# Mutating a minibinder against a Mucilaginibacter transcription initiation protein

Target, a Mucilaginibacter transcription initiation protein or one domain of it: MKDFLLIYRADYSLLATMADDERTAMTQRYMDWVGNMAANNALVERGNRLAPTGRVVSKGDVVTNGPYTEVKEFIGGYSIIRVATYEDAVALMEGSPVFELDGKIEIREINYI

Starting binder: SELEEKIADAKVEKNLALEDIDIYYVELAMKNYSDEVKQAYLDEASAAKKVYNAAIEALEEELEALN

A model of the two together, with the target as the first chain:
């Protein structure tokens, strides 16, 4: 079994513009998605949404405002799952409410040190 | 105006309360995913919407009546 970081690249500010009923329905689909992963012992950490701003620290005491702008879509949130393979991880992404926000999920294996 | 500020503040309070409810029930679903948890979420979200919307509507009626 391996741990994978799920990186949610979506604009979560869109939630603030949703109608109340649409937001509630999307939360129910999120409850379904994470609840099923947890019931199958695949969810290590639900994760959190990330604030839209941050800092980037570089060599030579250079600190710039973030997020890191060299990527096309900012990281909006994360989770950690435990499955055997990348193929298993991809299969669990089916039905994720992240896609309702026109978002993408980047999957990266965690190499513990 | 003072009333416009009160309406804006009430809308922020509503959004924060609904967000707290959302977070709580997503976390609960990770531990106990059931029809009971899903129904409890809908009931609590509906009750909060009713309370906050009534308060906002009262302020909006007061503003509309202002000359």
């Amino acid at each position: 079994m391996k741990d994978f970081l799920l990186i949610y690249r979506a604009d979560y500010s869109l939630l603030a513009t949703m109608a109340d009923d649409e937001r509630t329905a999307m939360t129910q689909r999120y409850m379904d998605w994470v609840g099923n992963m947890a019931a199958n012992n695949a969810l290590v950490e639900r994760g959190n949404r990330l604030a839209p701003t941050g800092r980037v620290v570089s060599k030579g005491d250079v600190v710039t405002n973030g997020p890191y702008t060299e990527v096309k879509e900012f990281i909006g949130g994360y989770s950690i799952i435990r499955v055997a393979t990348y193929e298993d991880a991809v299969a669990l992404m089916e039905g994720s409410p992240v896609f309702e926000l026109d978002g993408k999920i980047e999957i990266r294996e965690i190499n513990y040190i | 105006s003072e009333l416009e500020e009160k309406i804006a503040d009430a809308k922020v309070e509503k959004n924060l309360a609904l967000e707290d409810i959302d977070i709580y029930y997503v976390e609960l679903a990770m531990k106990n995913y059931s029809d009971e948890v899903k129904q409890a979420y809908l009931d609590e979200a509906s009750a909060a919407k009713k309370v906050y919307n009534a308060a906002i509507e009262a302020l909006e009626e007061e503003l509309e009546a202002l000359n």

All structures and outcomes here are computed, with each effect inferred by comparing predicted interfaces rather than measured.

## E to R at position 19, Y to R at 25, Y to K at 33

The starting binder is the first reference. Its E19 forms a salt bridge with target R49, Y25 rests against target M31, and Y33 contacts target D32 and G35. Making all three basic is predicted to weaken binding greatly, and no reliable complex emerges. Repulsion between binder R19 and target R49 may contribute.

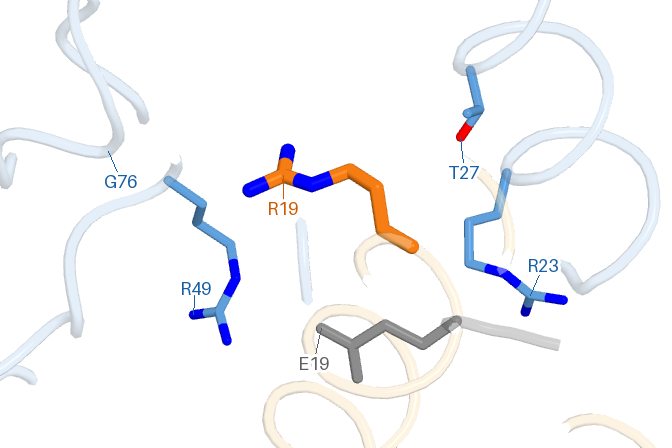
E to R at position 19 near target R23, T27 and R49, with the old side chain gray, the new one orange and target residues blue. Only one of the repeated predictions is pictured each time, with dashes for its possible hydrogen bonds; the text follows the consensus of the predictions, so the two can differ.

## V to Y at position 26, S to E at 46, K to Y at 49

Binder V26 touches target Y30, S46 has no steady partner, and K49 engages target D20, D21 and T24. With tyrosines at 26 and 49 and glutamate at 46, the mutant underperforms badly in silico. Its placement is too uncertain for contacts to explain why.

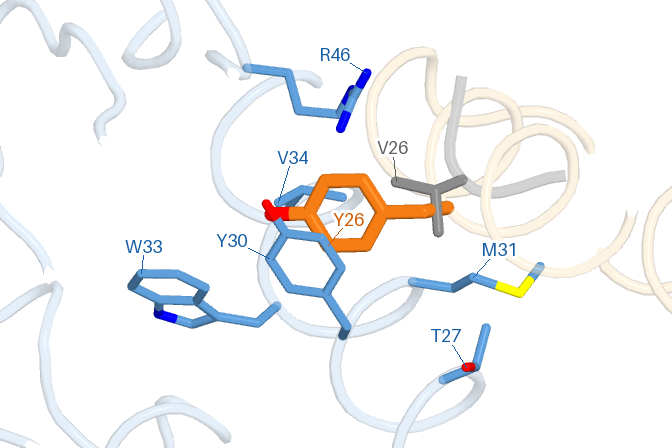
V to Y at position 26, overlaid on the reference pose, with target Y30, M31 and V34.

## E to M at position 19, Y to F at 25, V to F at 26

Methionine removes the charge that pairs with target R49, while phenylalanines replace the residues against target M31 and Y30. This mutant comes out far behind in the prediction, without a dependable pose. The lost salt bridge and altered packing are both plausible causes.

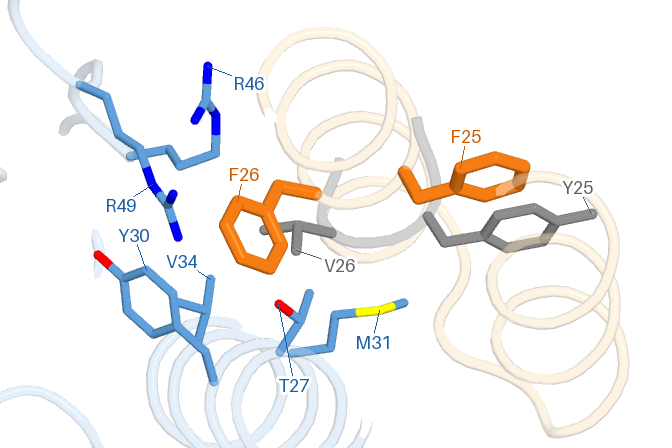
Phenylalanines replacing binder Y25 and V26, with target Y30, M31 and R46.

## Y to H at position 25, K to L at 38, K to S at 49

Histidine replaces the tyrosine against target M31, and leucine and serine replace the lysines paired with target D32 and D21. The mutant is far inferior by the score and cannot be placed reliably. Removing both lysines may leave the target's acidic groups poorly matched.

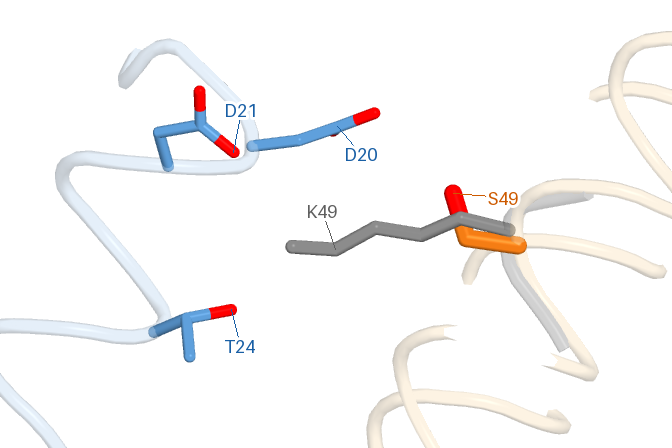
K to S at position 49, overlaid on the reference pose, with target D20, D21 and T24.

## E to D at position 19, V to D at 26, V to I at 37

Aspartates replace binder E19, the partner of target R49, and V26, which meets target Y30. Isoleucine replaces V37, which only grazes target M31. These mutations are expected to reduce affinity sharply, and no convincing complex forms. Burying a charge at 26 among nonpolar side chains is a likely cost.

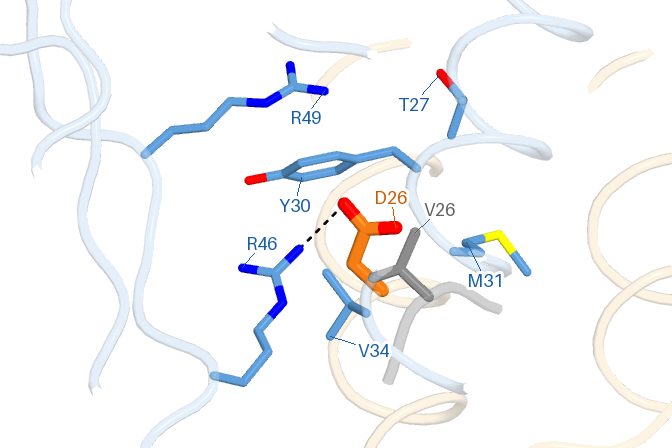
V to D at position 26, with target Y30, M31 and V34.

## E to D at position 19, I to Q at 23, K to Y at 49

Aspartate again shortens the partner of target R49, glutamine replaces I23, which has no steady contact, and tyrosine replaces the lysine facing target D20, D21 and T24. The mutant outperforms the reference in silico and takes its place.

Binder D19 now pairs with both R23 and R49 of the target. Y49 gives up the salt bridge but lies against target D20 and T24, hydrogen bonding to the D20 backbone. Q23 finds no steady partner. The double salt bridge may help, though no mutation is isolated. Both D19 and Y49 appeared in earlier losing mutants, so accompanying mutations matter.

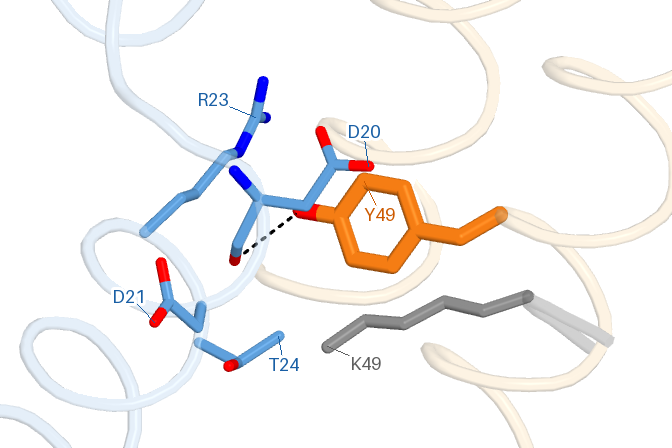
K to Y at position 49, with target D20, D21, R23 and T24.

## Y to F at position 33, Y to F at 41, Y to K at 49

Binder Y33 hydrogen bonds to target D32, Y41 spans target T24, T27, Q28 and M31, and Y49 covers target D20 and T24. Removing the first two hydroxyls and restoring lysine at 49 is predicted to weaken binding severely. No trustworthy pose remains to show which loss matters.

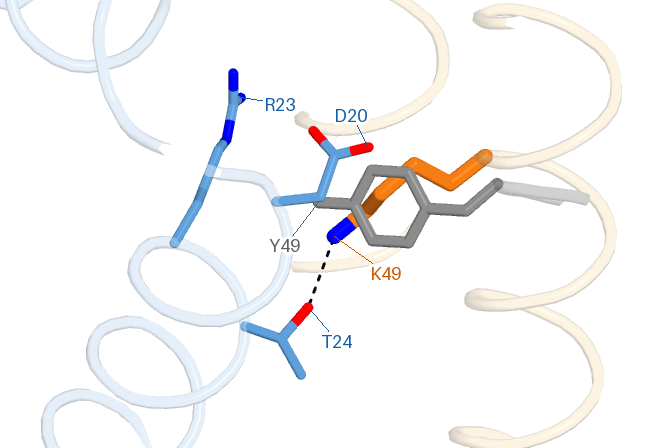
Y to K at position 49, with target D20, R23 and T24.

## V to L at position 26, Y to F at 33, L to P at 42

Leucine enlarges the residue against target Y30, phenylalanine removes the hydroxyl bonded to target D32, and proline replaces the leucine beside target Q28. The mutant comes out behind in the prediction.

Binder L26 reaches target Y30, M31 and R46, but F33 keeps only a packing contact with target D32, and P42 hardly meets the target. The lost hydrogen bond and a proline within the second helix probably outweigh any gain.

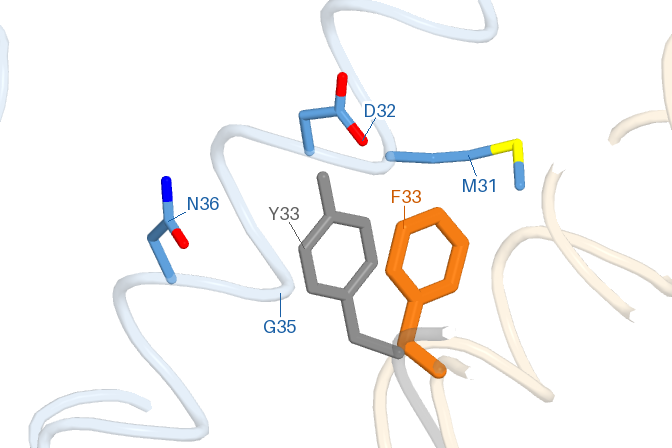
Y to F at position 33, with target M31, D32, G35 and N36.

## A to I at position 29, Y to K at 49, N to H at 53

Binder A29 touches target M31, while Y49 and N53 both hydrogen bond to target D20. With isoleucine, lysine and histidine respectively, the mutant is about level by the score, and the reference stays.

Binder I29 and H53 keep their predecessors' contacts, and K49 recovers the salt bridge with target D21. Lysine at 49 therefore seems unlikely to explain the earlier collapse on its own.

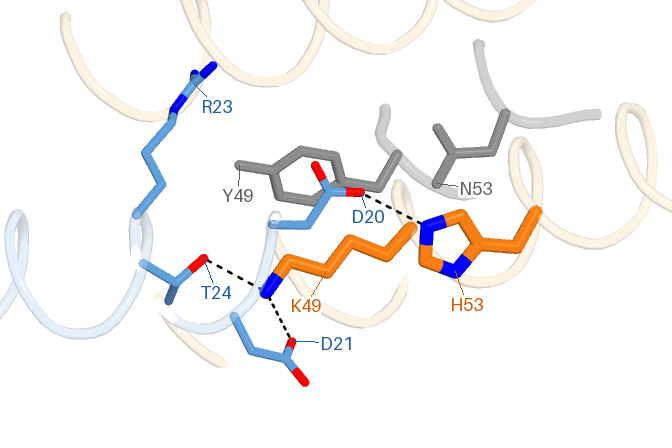
Y to K at position 49 and N to H at 53, with target D20, D21 and T24.

## L to V at position 42

Binder L42 leans against target Q28. Shortening it to valine leaves predicted binding essentially unchanged, and leucine is retained. V42 still reaches target Q28, which probably explains the tolerance, although two contacts elsewhere lapse.

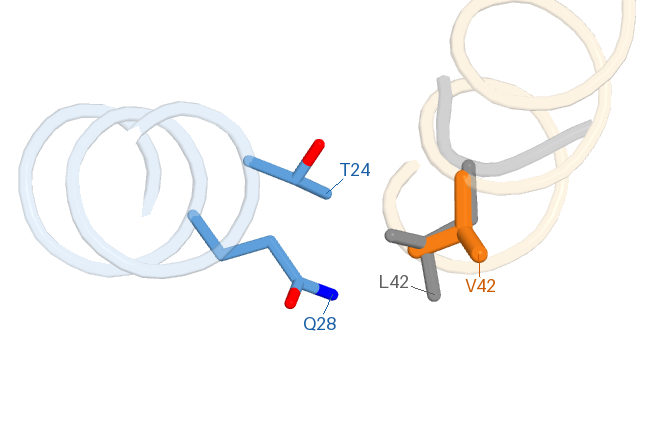
L to V at position 42, with target T24 and Q28.

## E to A at position 27, L to Y at 42, Y to H at 49

Alanine removes a salt bridge with target R46, tyrosine replaces the leucine at target Q28, and histidine replaces the ring over target D20 and T24. The prediction is roughly a tie, so none is kept.

Binder A27 only brushes target R46, Y42 shifts to target T24, and H49 hydrogen bonds to target D20. These positions appear adaptable, though gains and losses could cancel.

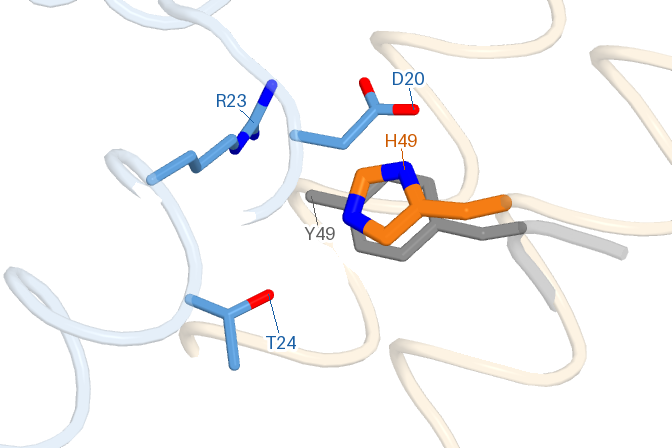
Y to H at position 49, with target D20, R23 and T24.

## E to Q at position 27

Glutamine neutralizes the binder glutamate paired with target R46. The mutant performs about equally in silico and is not adopted. Q27 hydrogen bonds to target N48 instead, suggesting that this salt bridge is replaceable.

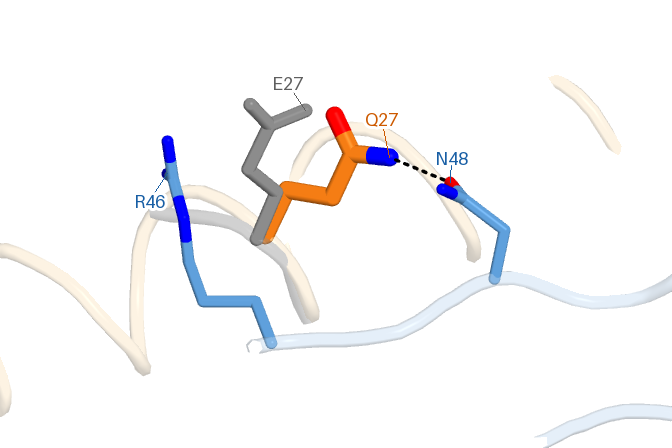
E to Q at position 27, with target R46 and N48.

## Y to N at position 33

Binder Y33, in the loop between the helices, contacts target M31 and G35 and hydrogen bonds to target D32. Asparagine here is expected to enhance affinity, and this mutant becomes the reference.

N33 loses the contact with target G35 but keeps M31 and the bond to D32. A compact polar residue may make that bond with less strain on the loop. Phenylalanine, which cannot make it, appeared only in losing mutants.

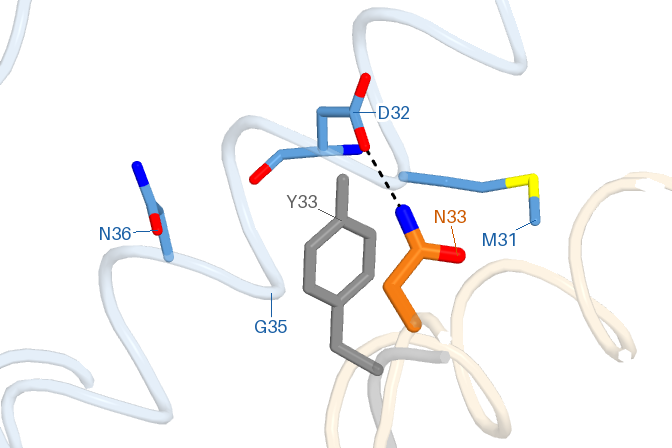
Y to N at position 33, with target M31, D32, G35 and N36.

## D to N at position 19, V to R at 26, N to Q at 53

Asparagine neutralizes the partner of target R23 and R49, arginine replaces the valine at target Y30, and glutamine lengthens the residue bonded to target D20. The mutant falls far behind in the prediction, with no settled pose. Removing an acid and adding a base near the target's arginines is probably unfavorable.

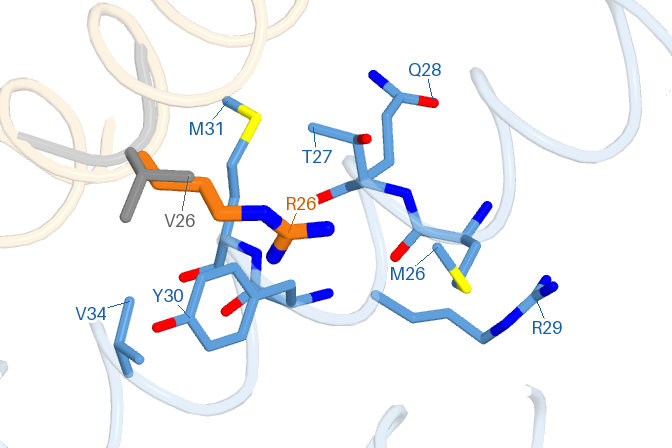
V to R at position 26, overlaid on the reference pose, with target T27, Y30, M31 and V34.

## K to Y at position 14, K to N at 38, L to Y at 42

Binder K14 and K38 form salt bridges with target D20 and D32, and L42 touches target Q28. Substituting tyrosine, asparagine and tyrosine respectively is predicted to weaken binding drastically, leaving the pose unresolved. Since Y42 was tolerated earlier, the lost lysines are the likelier cause.

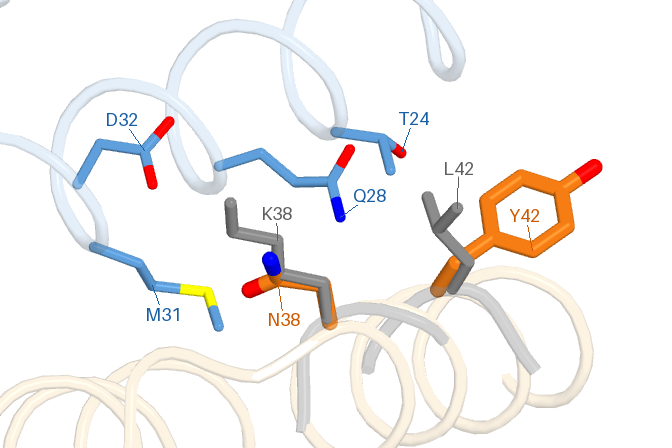
K to N at position 38 and L to Y at 42, overlaid on the reference pose, with target Q28 and D32.

## L to I at position 18, V to L at 26, E to D at 27

Isoleucine replaces the leucine against target R23, leucine enlarges the valine at target Y30, and aspartate shortens the partner of target R46. The mutant is superior by the score and becomes the reference.

Binder I18 and D27 preserve those contacts, L26 reaches target Y30, M31 and R46, and Q23 gains a hydrogen bond to target R46. Binder M30 loses target V34, and Y49 its backbone bond. Fuller packing at 26 may drive the gain, but the three mutations share the credit.

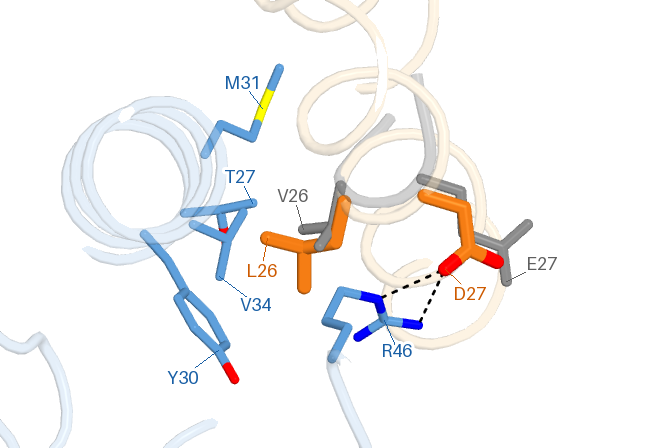
V to L at position 26 and E to D at 27, with target Y30, M31 and R46.

## N to I at position 15, M to L at 30, K to R at 38

Binder N15 touches target A16 and hydrogen bonds to target R23, M30 rests on target L43 and R46, and K38 engages target Q28 and D32. With isoleucine, leucine and arginine respectively, the mutant underperforms in silico.

Binder L30 adds target V34 and A38, and R38 keeps the lysine's interactions, but I15 has no steady partner. The lost polar contact may matter more than the added packing.

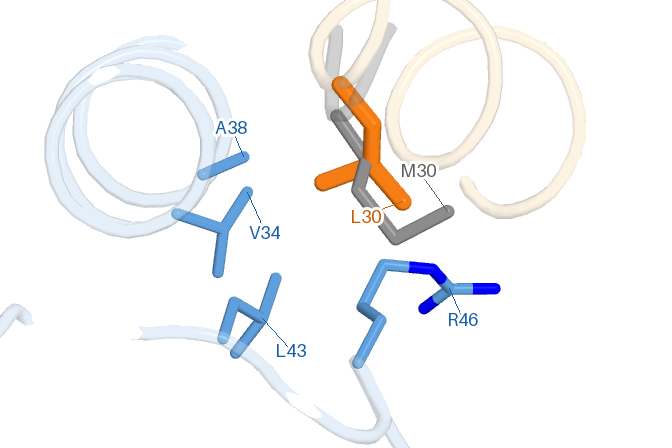
M to L at position 30, with target V34, A38, L43 and R46.

## D to F at position 19, D to E at 22, L to W at 26

Phenylalanine replaces the acid between target R23 and R49, glutamate lengthens the partner of target R23 and T27, and tryptophan replaces the leucine against target Y30, M31 and R46. The combination is expected to reduce affinity.

Binder F19 merely lies against target R49, although E22 now pairs with both arginines. W26 trades target M31 for R49, and Q23 loses its bond to target R46. The longer acid apparently cannot offset these losses.

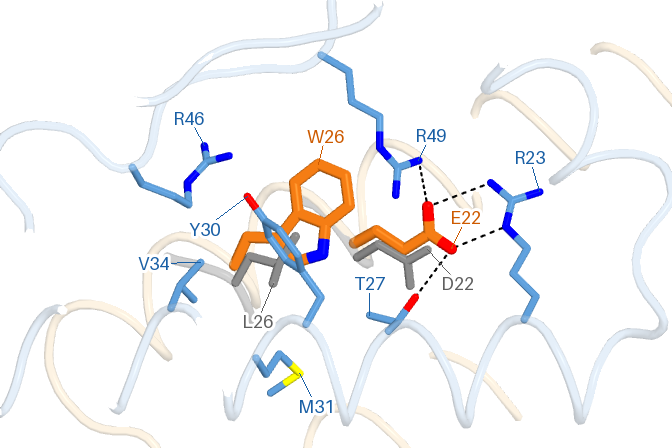
L to W at position 26 and D to E at 22, with target R23, Y30, M31 and R49.

## The resulting design

The best design carries I18, D19, Q23, L26, D27, N33 and Y49. It far outperforms the starting binder in silico, with a confidently predicted interface.

Final binder: SELEEKIADAKVEKNLAIDDIDQYYLDLAMKNNSDEVKQAYLDEASAAYKVYNAAIEALEEELEALN

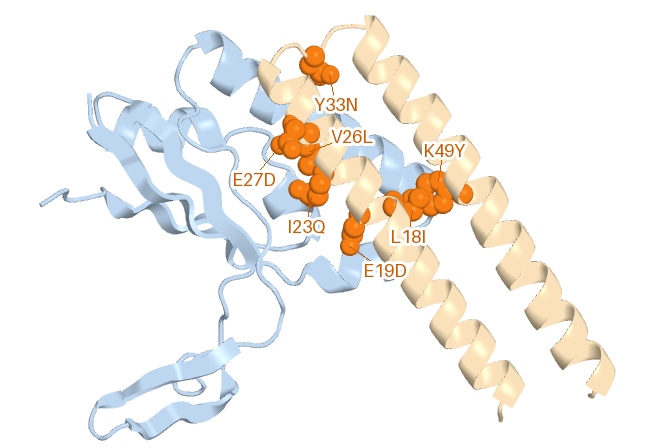
The final complex, with the target pale blue, the binder pale orange and side chains that differ from the start as orange spheres.

## What this target wants from a binder

The predictions favor a nonpolar center surrounded by matched charges. Binder Y25, L26, A29, M30 and Y41 cover the patch around target Y30, M31 and L43. A medium aliphatic side chain suits position 26; every mutant with a charged or aromatic residue there fell behind, as did those replacing Y25 or Y41, though always alongside other mutations.

Around this center, the predictions favor acids at binder positions 19 and 22 for target R23 and R49, and lysines at 14 and 38 for target D20 and D32. Asparagine suits 15 and 33, where it hydrogen bonds to target R23 and D32, and position 33 provides the only gain traced to a single mutation. Binder positions 27, 42 and 49 accept several side chains.

The predictions argue against removing the acid at 19, stripping the interface lysines, losing the hydrogen bond at 33, or putting proline in the second helix.